Designing a nanobody against the repressor TraM

The target is the transcriptional repressor TraM from Brucella intermedia, or possibly one domain of it: MGREDLESLAVDALVEHRKLAAKAEALFGDLPEEQRNGSSPGGPAYLGYVKAMIAMHAQMTALSSLLGVLGYVPAVPEP

The starting binder is a nanobody (VHH) of 124 residues: QVQLQQSGGGLVQAGGSLRLSCAASGRFIYTYSFGWFRQAPGKEREFVGGIDFLGVIITYADSVRGRFTISRDDAKATVYLQMNSLKPEDTAVYYCATRRESRYLEALADADIWGQGTQVTVSS

Modelled complex:
């Protein structure tokens, strides 16, 4: 796989990371402080946040592998 | 936006070690890259090292490579600078800086978000 193809994959993964991180961040911000520090886990809001974090971390694993091979963070076009 | 609180630092003898912390407590930093800079009296601020938003790409200035280590703990929203084998020429005020997804970690010199600074003094 050439550098152009690897860079294209990394750009796509970066775009996906931004979407997943934005969703997780919004859900984190909507949690009461006691849920944000883990002292009152559970319920639909907390579960929604945990699901978003799982999706983000799974994508982060793939993105980390691509960036490790590429060796730099490529430019991502502005939406 | 992210607020950065620095801690650590102080006086240490040459050959010693210190760990600096840069905390963005209560913040979501999974899209932020972090850099460490230092400024000695009468000198320009210089890049020490940086770590990308995933912790995969880590860059060091030549003057500290092999002696300093950058790490991040995203769950605690904290970035660390472990300084080993310290030399008197490492004496400076150390700053952390952050911005979203920097392509070049040295470009964090243009970041809008900076810690307050931490004095490190290395005596001979």

Residues are numbered sequentially along each chain, without an antibody numbering scheme. Every structure and outcome here is computed, not measured.

The site is a largely helical surface with an adjoining loop. In the binder's CDR1, Phe28 lies against the target's Ala21, Ala24, Glu25, Phe28, Met53 and Met56, while Tyr30 covers the target's Met53, Met56, His57 and Met60. CDR2 runs from the target's Leu14 and His17, past Leu63 and Leu67, to the loop at Gly71, Tyr72 and Val73. In CDR3, Glu101 forms a salt bridge with the target's Arg18.

Each step is compared with the baseline, the best design so far. Substitutions are always in the binder and carry forward only when the baseline changes.

Step 1. What do D52E and L54G do in CDR2? Result: Computed binding goes down. The binder's Asp52 only grazes the target's Leu67 and Val73, whereas Leu54 rests on the target's Met60 and Leu63. The variant has no reliable placement. Glycine gives up a hydrophobic side chain, a plausible cost, but the longer acid could also contribute.

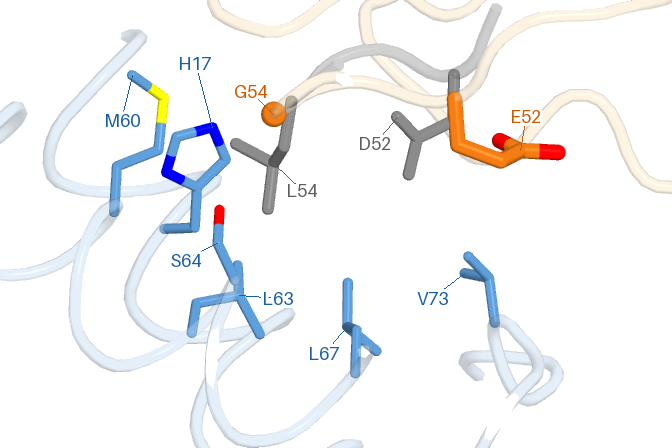
D52E and L54G near the target's Met60, Leu63, Leu67 and Val73, with old side chains gray, new ones orange and target residues blue. In every panel, a dashed line is a polar contact in that particular model; a bond that most other predictions lack is treated as absent in the text.

Step 2. How does Y30P fare in CDR1? Result: It is predicted to destabilize the complex. Besides covering a methionine-rich patch, the binder's Tyr30 makes a backbone hydrogen bond to the target's His17. Proline lacks the aromatic ring and constrains the backbone, and either may explain the uncertain binding position.

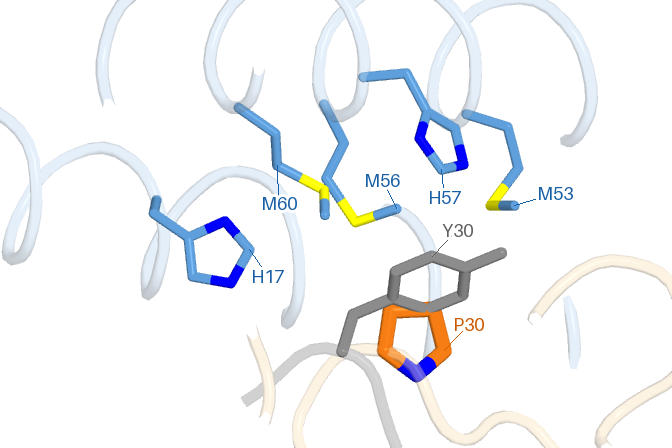
Y30P with the target's His17, Met53, Met56, His57 and Met60.

Step 3. What follows from I57N in CDR2? Result: Predicted affinity is higher, and this becomes the baseline. Isoleucine touches the target's Gly71 and Tyr72, while asparagine finds no lasting partner. The binder's Leu54 gains the target's Ser64, and Arg103 gains Leu67 and Val73. Meanwhile the binder's Val56 leaves the target's Ser64 and Leu67, and the binder's Phe28 leaves Met56. These exchanges do not clearly explain the gain.

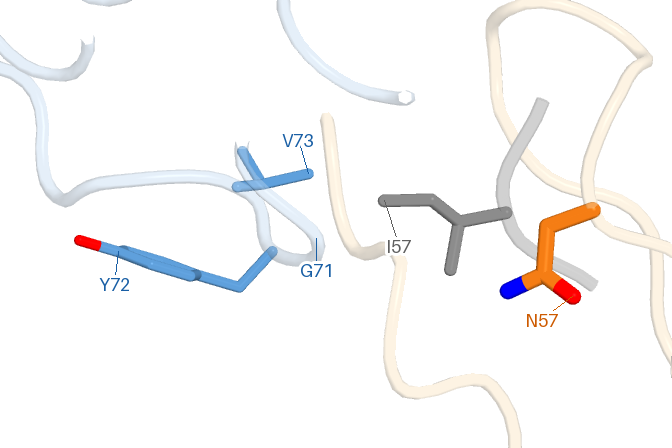
I57N beside the target's Gly71, Tyr72 and Val73.

Step 4. What is the effect of Y30A? Result: Computed binding goes down sharply, and no dependable pose emerges. Alanine leaves the backbone able to hydrogen bond, but its methyl group probably cannot cover the target's Met53, Met56, His57 and Met60 as tyrosine does.

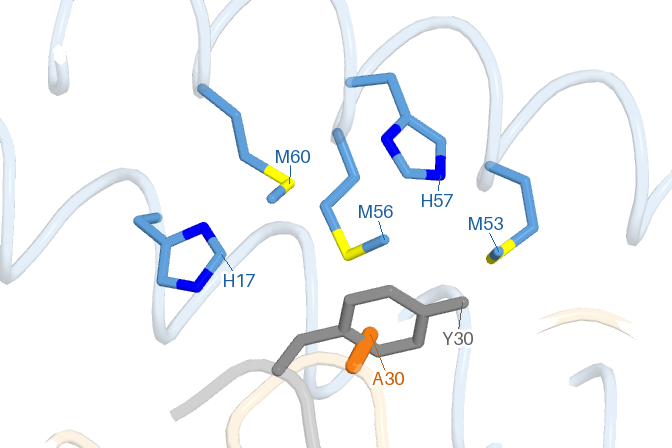
Y30A facing the target's Met53, Met56, His57 and Met60.

Step 5. What happens with E101M in CDR3? Result: The substitution is expected to hurt. Methionine lies against the target's Leu14 and Arg18 but cannot keep glutamate's salt bridge to Arg18. The binder's Arg100 pairs with the target's Glu25, and Arg103 moves from the target's Leu67 and Val73 to Ala75. The new contacts apparently do not repay the lost ones.

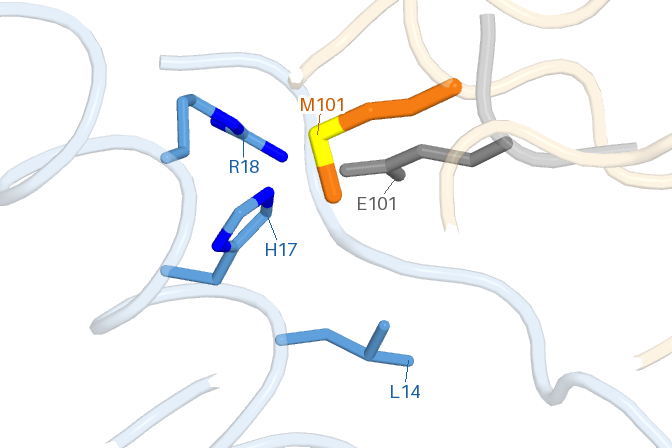
E101M with the target's Leu14, His17 and Arg18.

Step 6. How does the complex respond to Y30I? Result: Predicted affinity is much lower, and the binder cannot be placed with confidence. Isoleucine is hydrophobic, but short and branched. The target's methionines and His57 seem to suit a broad, flat ring, so hydrophobicity alone appears insufficient.

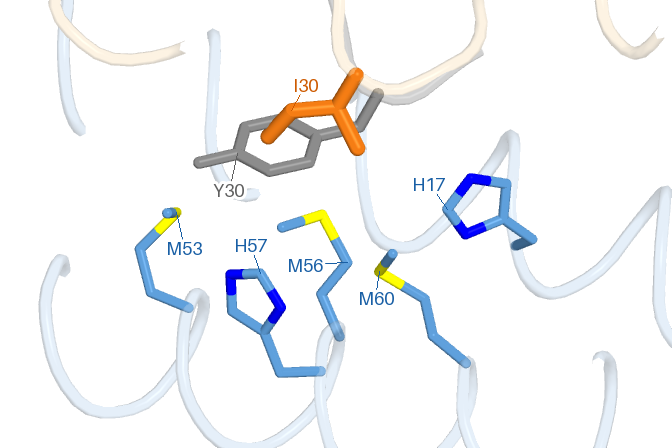
Y30I among the target's Met53, Met56, His57 and Met60.

Step 7. What does Y30Q do? Result: It is predicted to destabilize the complex greatly. Glutamine keeps the backbone hydrogen bond to the target's His17 and still touches Met56, but loses Met53, His57 and Met60. Since that bond survives, the loss points to the packing of the tyrosine ring.

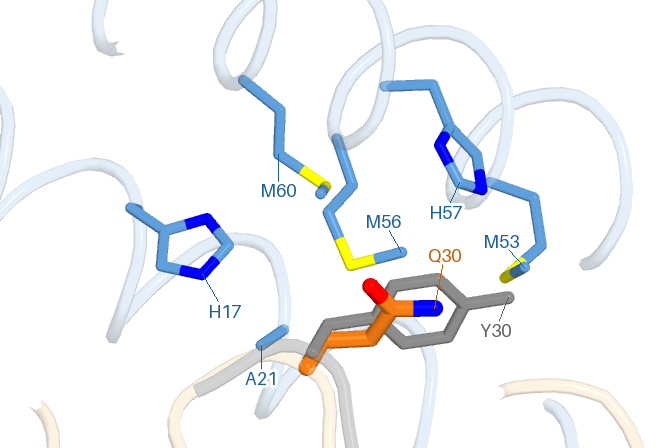
Y30Q with the target's His17, Met53, Met56, His57 and Met60.

Step 8. What comes of T31D in CDR1 with Y104G in CDR3? Result: Computed binding goes down. The binder's Thr31 leans on the target's Arg18, yet aspartate, despite its complementary charge, merely brushes His17. Binder position 104 has no persistent contact before or after, though glycine might loosen the loop. Neighboring Arg103 trades the target's Leu67 for Pro74 and Ala75. Neither substitution can be singled out.

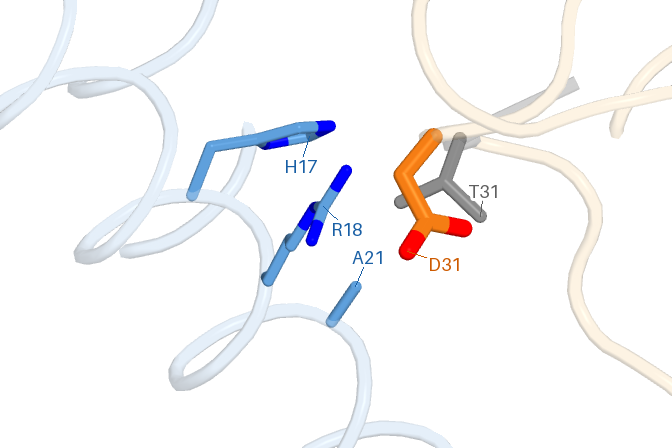
T31D near the target's His17, Arg18 and Ala21.

Step 9. How do G26L in CDR1 and E101W fare together? Result: The pair is expected to hurt. The binder's Gly26 skims the target's Glu25, and leucine adds no stable contact. Tryptophan rests on the target's Arg18 without a salt bridge. The binder also shifts, so that its Tyr30 loses the hydrogen bond to the target's His17 and its Phe53 leaves the target's Leu14. As with E101M, losing the acid may be part of the cost.

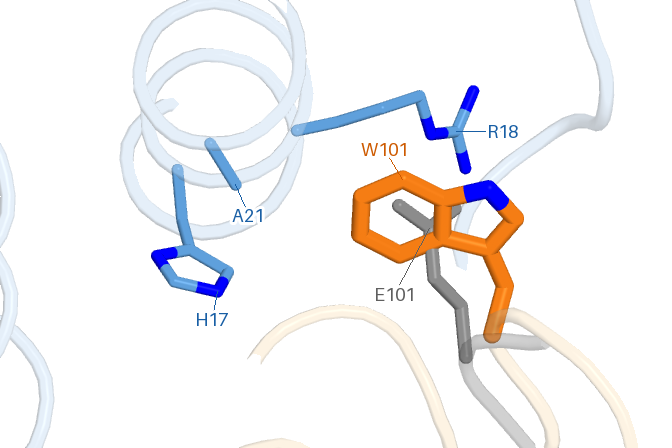
E101W with the target's His17, Arg18 and Ala21, the old binder laid onto the new pose.

Step 10. What do F28V and T31N do in CDR1? Result: Predicted affinity is about the same, and the baseline stays. The binder's Phe28 lies against the target's Ala24, Glu25, Phe28, Tyr49 and Met53, whereas valine makes only a backbone hydrogen bond to Glu25. Asparagine gives up threonine's packing against the target's Arg18 for glancing contacts, and the binder's Arg27 settles against the target's Glu25. The ring at binder position 28 seems replaceable.

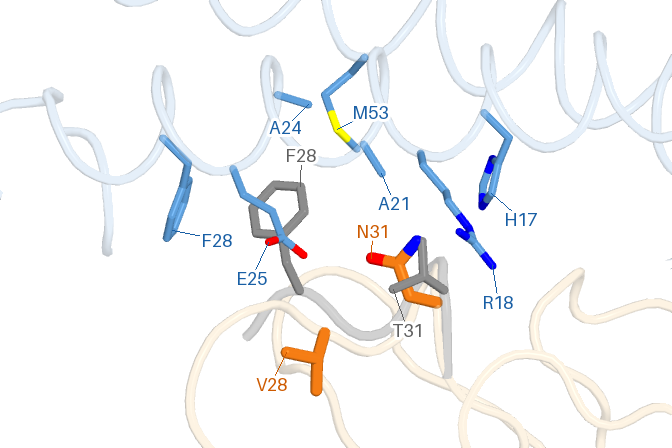
F28V and T31N with the target's Arg18, Ala24, Glu25, Phe28 and Met53.

Step 11. What is the outcome of Y30N with L54G? Result: Computed binding goes down steeply, with no trustworthy pose. The pair removes the binder's ring from the methionine patch, along with a leucine now touching the target's Met60 and Ser64. The earlier substitutions of Tyr30 suggest that losing it could be enough, so leucine's share is unknown.

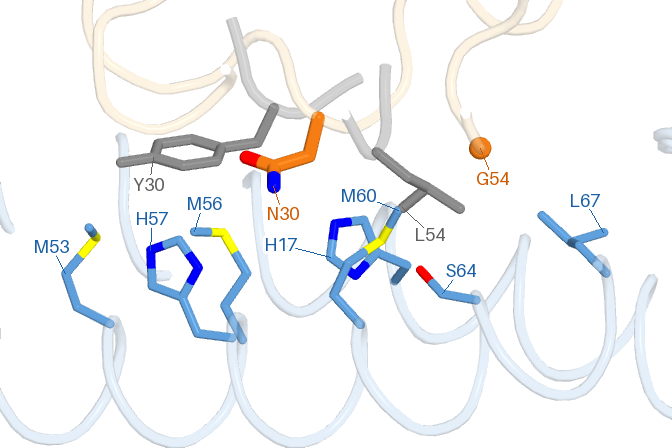
Y30N and L54G near the target's Met53, Met56, His57, Met60 and Ser64.

Step 12. What happens when F28I joins E101K? Result: Predicted affinity is far lower, and the binder's position is unresolved. Isoleucine removes the ring beside the target's Phe28 and Tyr49, while lysine puts a positive charge where glutamate pairs with the target's Arg18. Because the similar valine is tolerated in step 10, repulsion is the likelier cause, though it is not isolated.

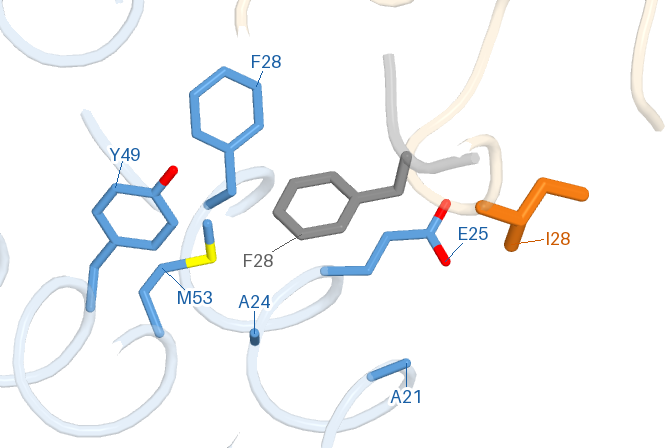
F28I near the target's Glu25, Phe28, Tyr49 and Met53, the variant laid onto the earlier design's pose.

Step 13. How do F28T and the CDR2 substitution F53Q fare? Result: They are expected to hurt badly, and the variant has no convincing placement. Threonine, close to valine in shape, replaces the binder's Phe28. The binder's Phe53 nestles among the target's Leu14, His17, Leu63 and Leu67, a mostly hydrophobic setting ill suited to glutamine. That mismatch is the stronger suspect, although both changes may count.

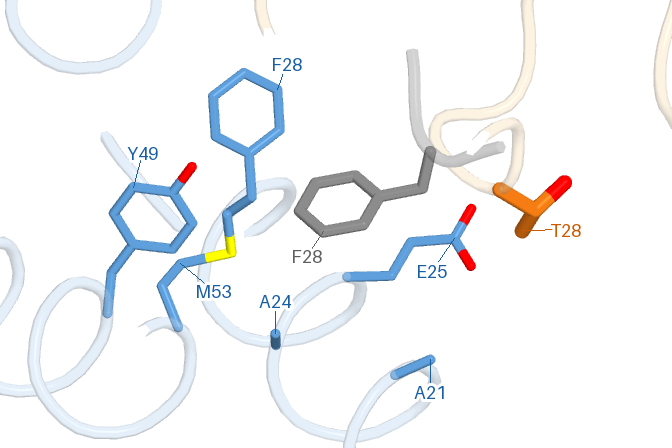
F28T near the target's Glu25, Phe28, Tyr49 and Met53, the variant laid onto the earlier design's pose.

Step 14. What do F28S and Y104R bring? Result: The pair is predicted to stabilize the complex, and both enter the baseline. Serine exchanges the ring's packing for a hydrogen bond to the target's Glu25, a natural partner for a hydroxyl. Arg104, like the tyrosine it replaces, has no regular contact. The binder's Tyr30 loses the target's Met60, and Arg103 loses Leu67. The new bond may help, but an indirect effect of Arg104 cannot be excluded.

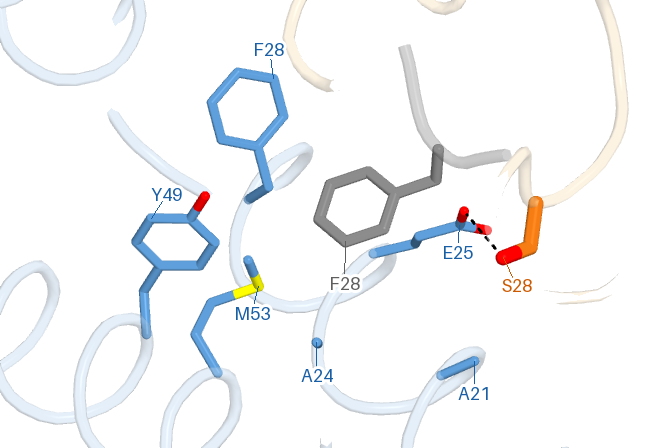
F28S with the target's Ala24, Glu25, Phe28, Tyr49 and Met53.

Step 15. What is the effect of N57F with R103D in CDR3? Result: Computed binding goes up, and the baseline takes both. Where asparagine has no partner, phenylalanine lies across the target's Leu67, Gly71, Tyr72 and Val73. Aspartate keeps arginine's contact with the target's Val73, adds Tyr72 and hydrogen bonds to the Val73 backbone. In CDR1, Arg27 gains a backbone hydrogen bond to the target's Glu25 and contact with the target's Phe28, though Thr31 leaves the target's Arg18. Both substitutions plausibly tighten the hold on the target's loop, so neither earns sole credit.

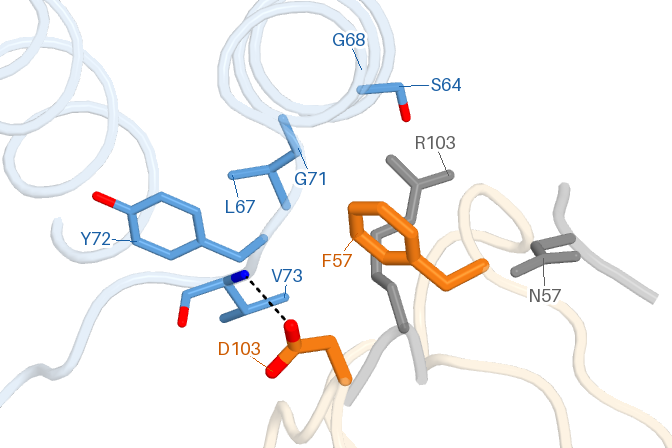
N57F and R103D with the target's Leu67, Gly71, Tyr72 and Val73.

Step 16. What follows from F53Y and D103K? Result: Predicted affinity is lower. Tyrosine keeps the target's Leu14 and His17 but loses Leu63, Leu67 and Val73, perhaps because its hydroxyl fits poorly among them. Lysine touches the target's Val73 and Ala75, giving up Tyr72 and the hydrogen bond. The binder's Leu54 moves off the target's Met60 toward Leu14, His17 and Leu67. Either substitution could be responsible.

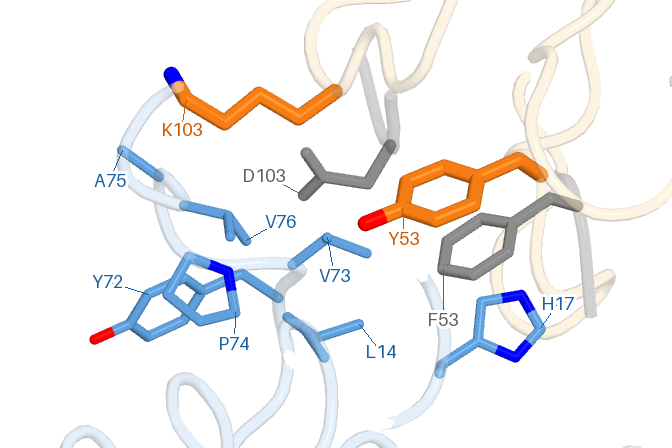
F53Y and D103K with the target's Leu14, His17, Tyr72, Val73 and Ala75.

The best design comes from step 15 and differs from the start by F28S, I57F, R103D and Y104R. Its predicted affinity is far higher than the starting binder's, and its interface is modelled with moderate confidence.

Its sequence is: QVQLQQSGGGLVQAGGSLRLSCAASGRSIYTYSFGWFRQAPGKEREFVGGIDFLGVFITYADSVRGRFTISRDDAKATVYLQMNSLKPEDTAVYYCATRRESDRLEALADADIWGQGTQVTVSS

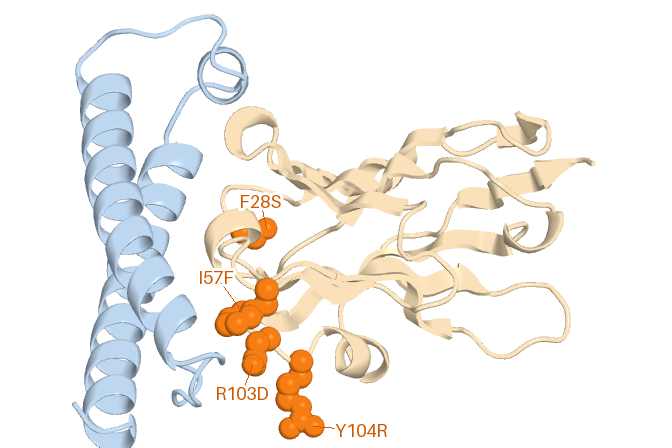
The final complex, with the target pale blue, the binder pale orange and side chains that differ from the start as orange spheres.

What does this target want from a binder? Most clearly, the predictions favor tyrosine at binder position 30, covering the target's Met53, Met56, His57 and Met60. They also favor glutamate at 101, opposite the target's Arg18.

On the less certain evidence of paired substitutions, they favor phenylalanine at 53 and leucine at 54 against the hydrophobic surface around the target's Leu63. Phenylalanine at 57 and aspartate at 103 suit the target's loop at Tyr72 and Val73. Near the target's Glu25, a small serine at 28 serves, with the binder's Arg27 lying against the target's Phe28, Tyr49 and Met53.

The predictions argue against small, aliphatic or amide replacements for the binder's Tyr30 and, more tentatively, against polar groups at 53, glycine at 54 and lysine at 103. They also disfavor neutral or positive side chains at 101, where the binder's neighboring Arg100 already brings a like charge close to the target's Arg18.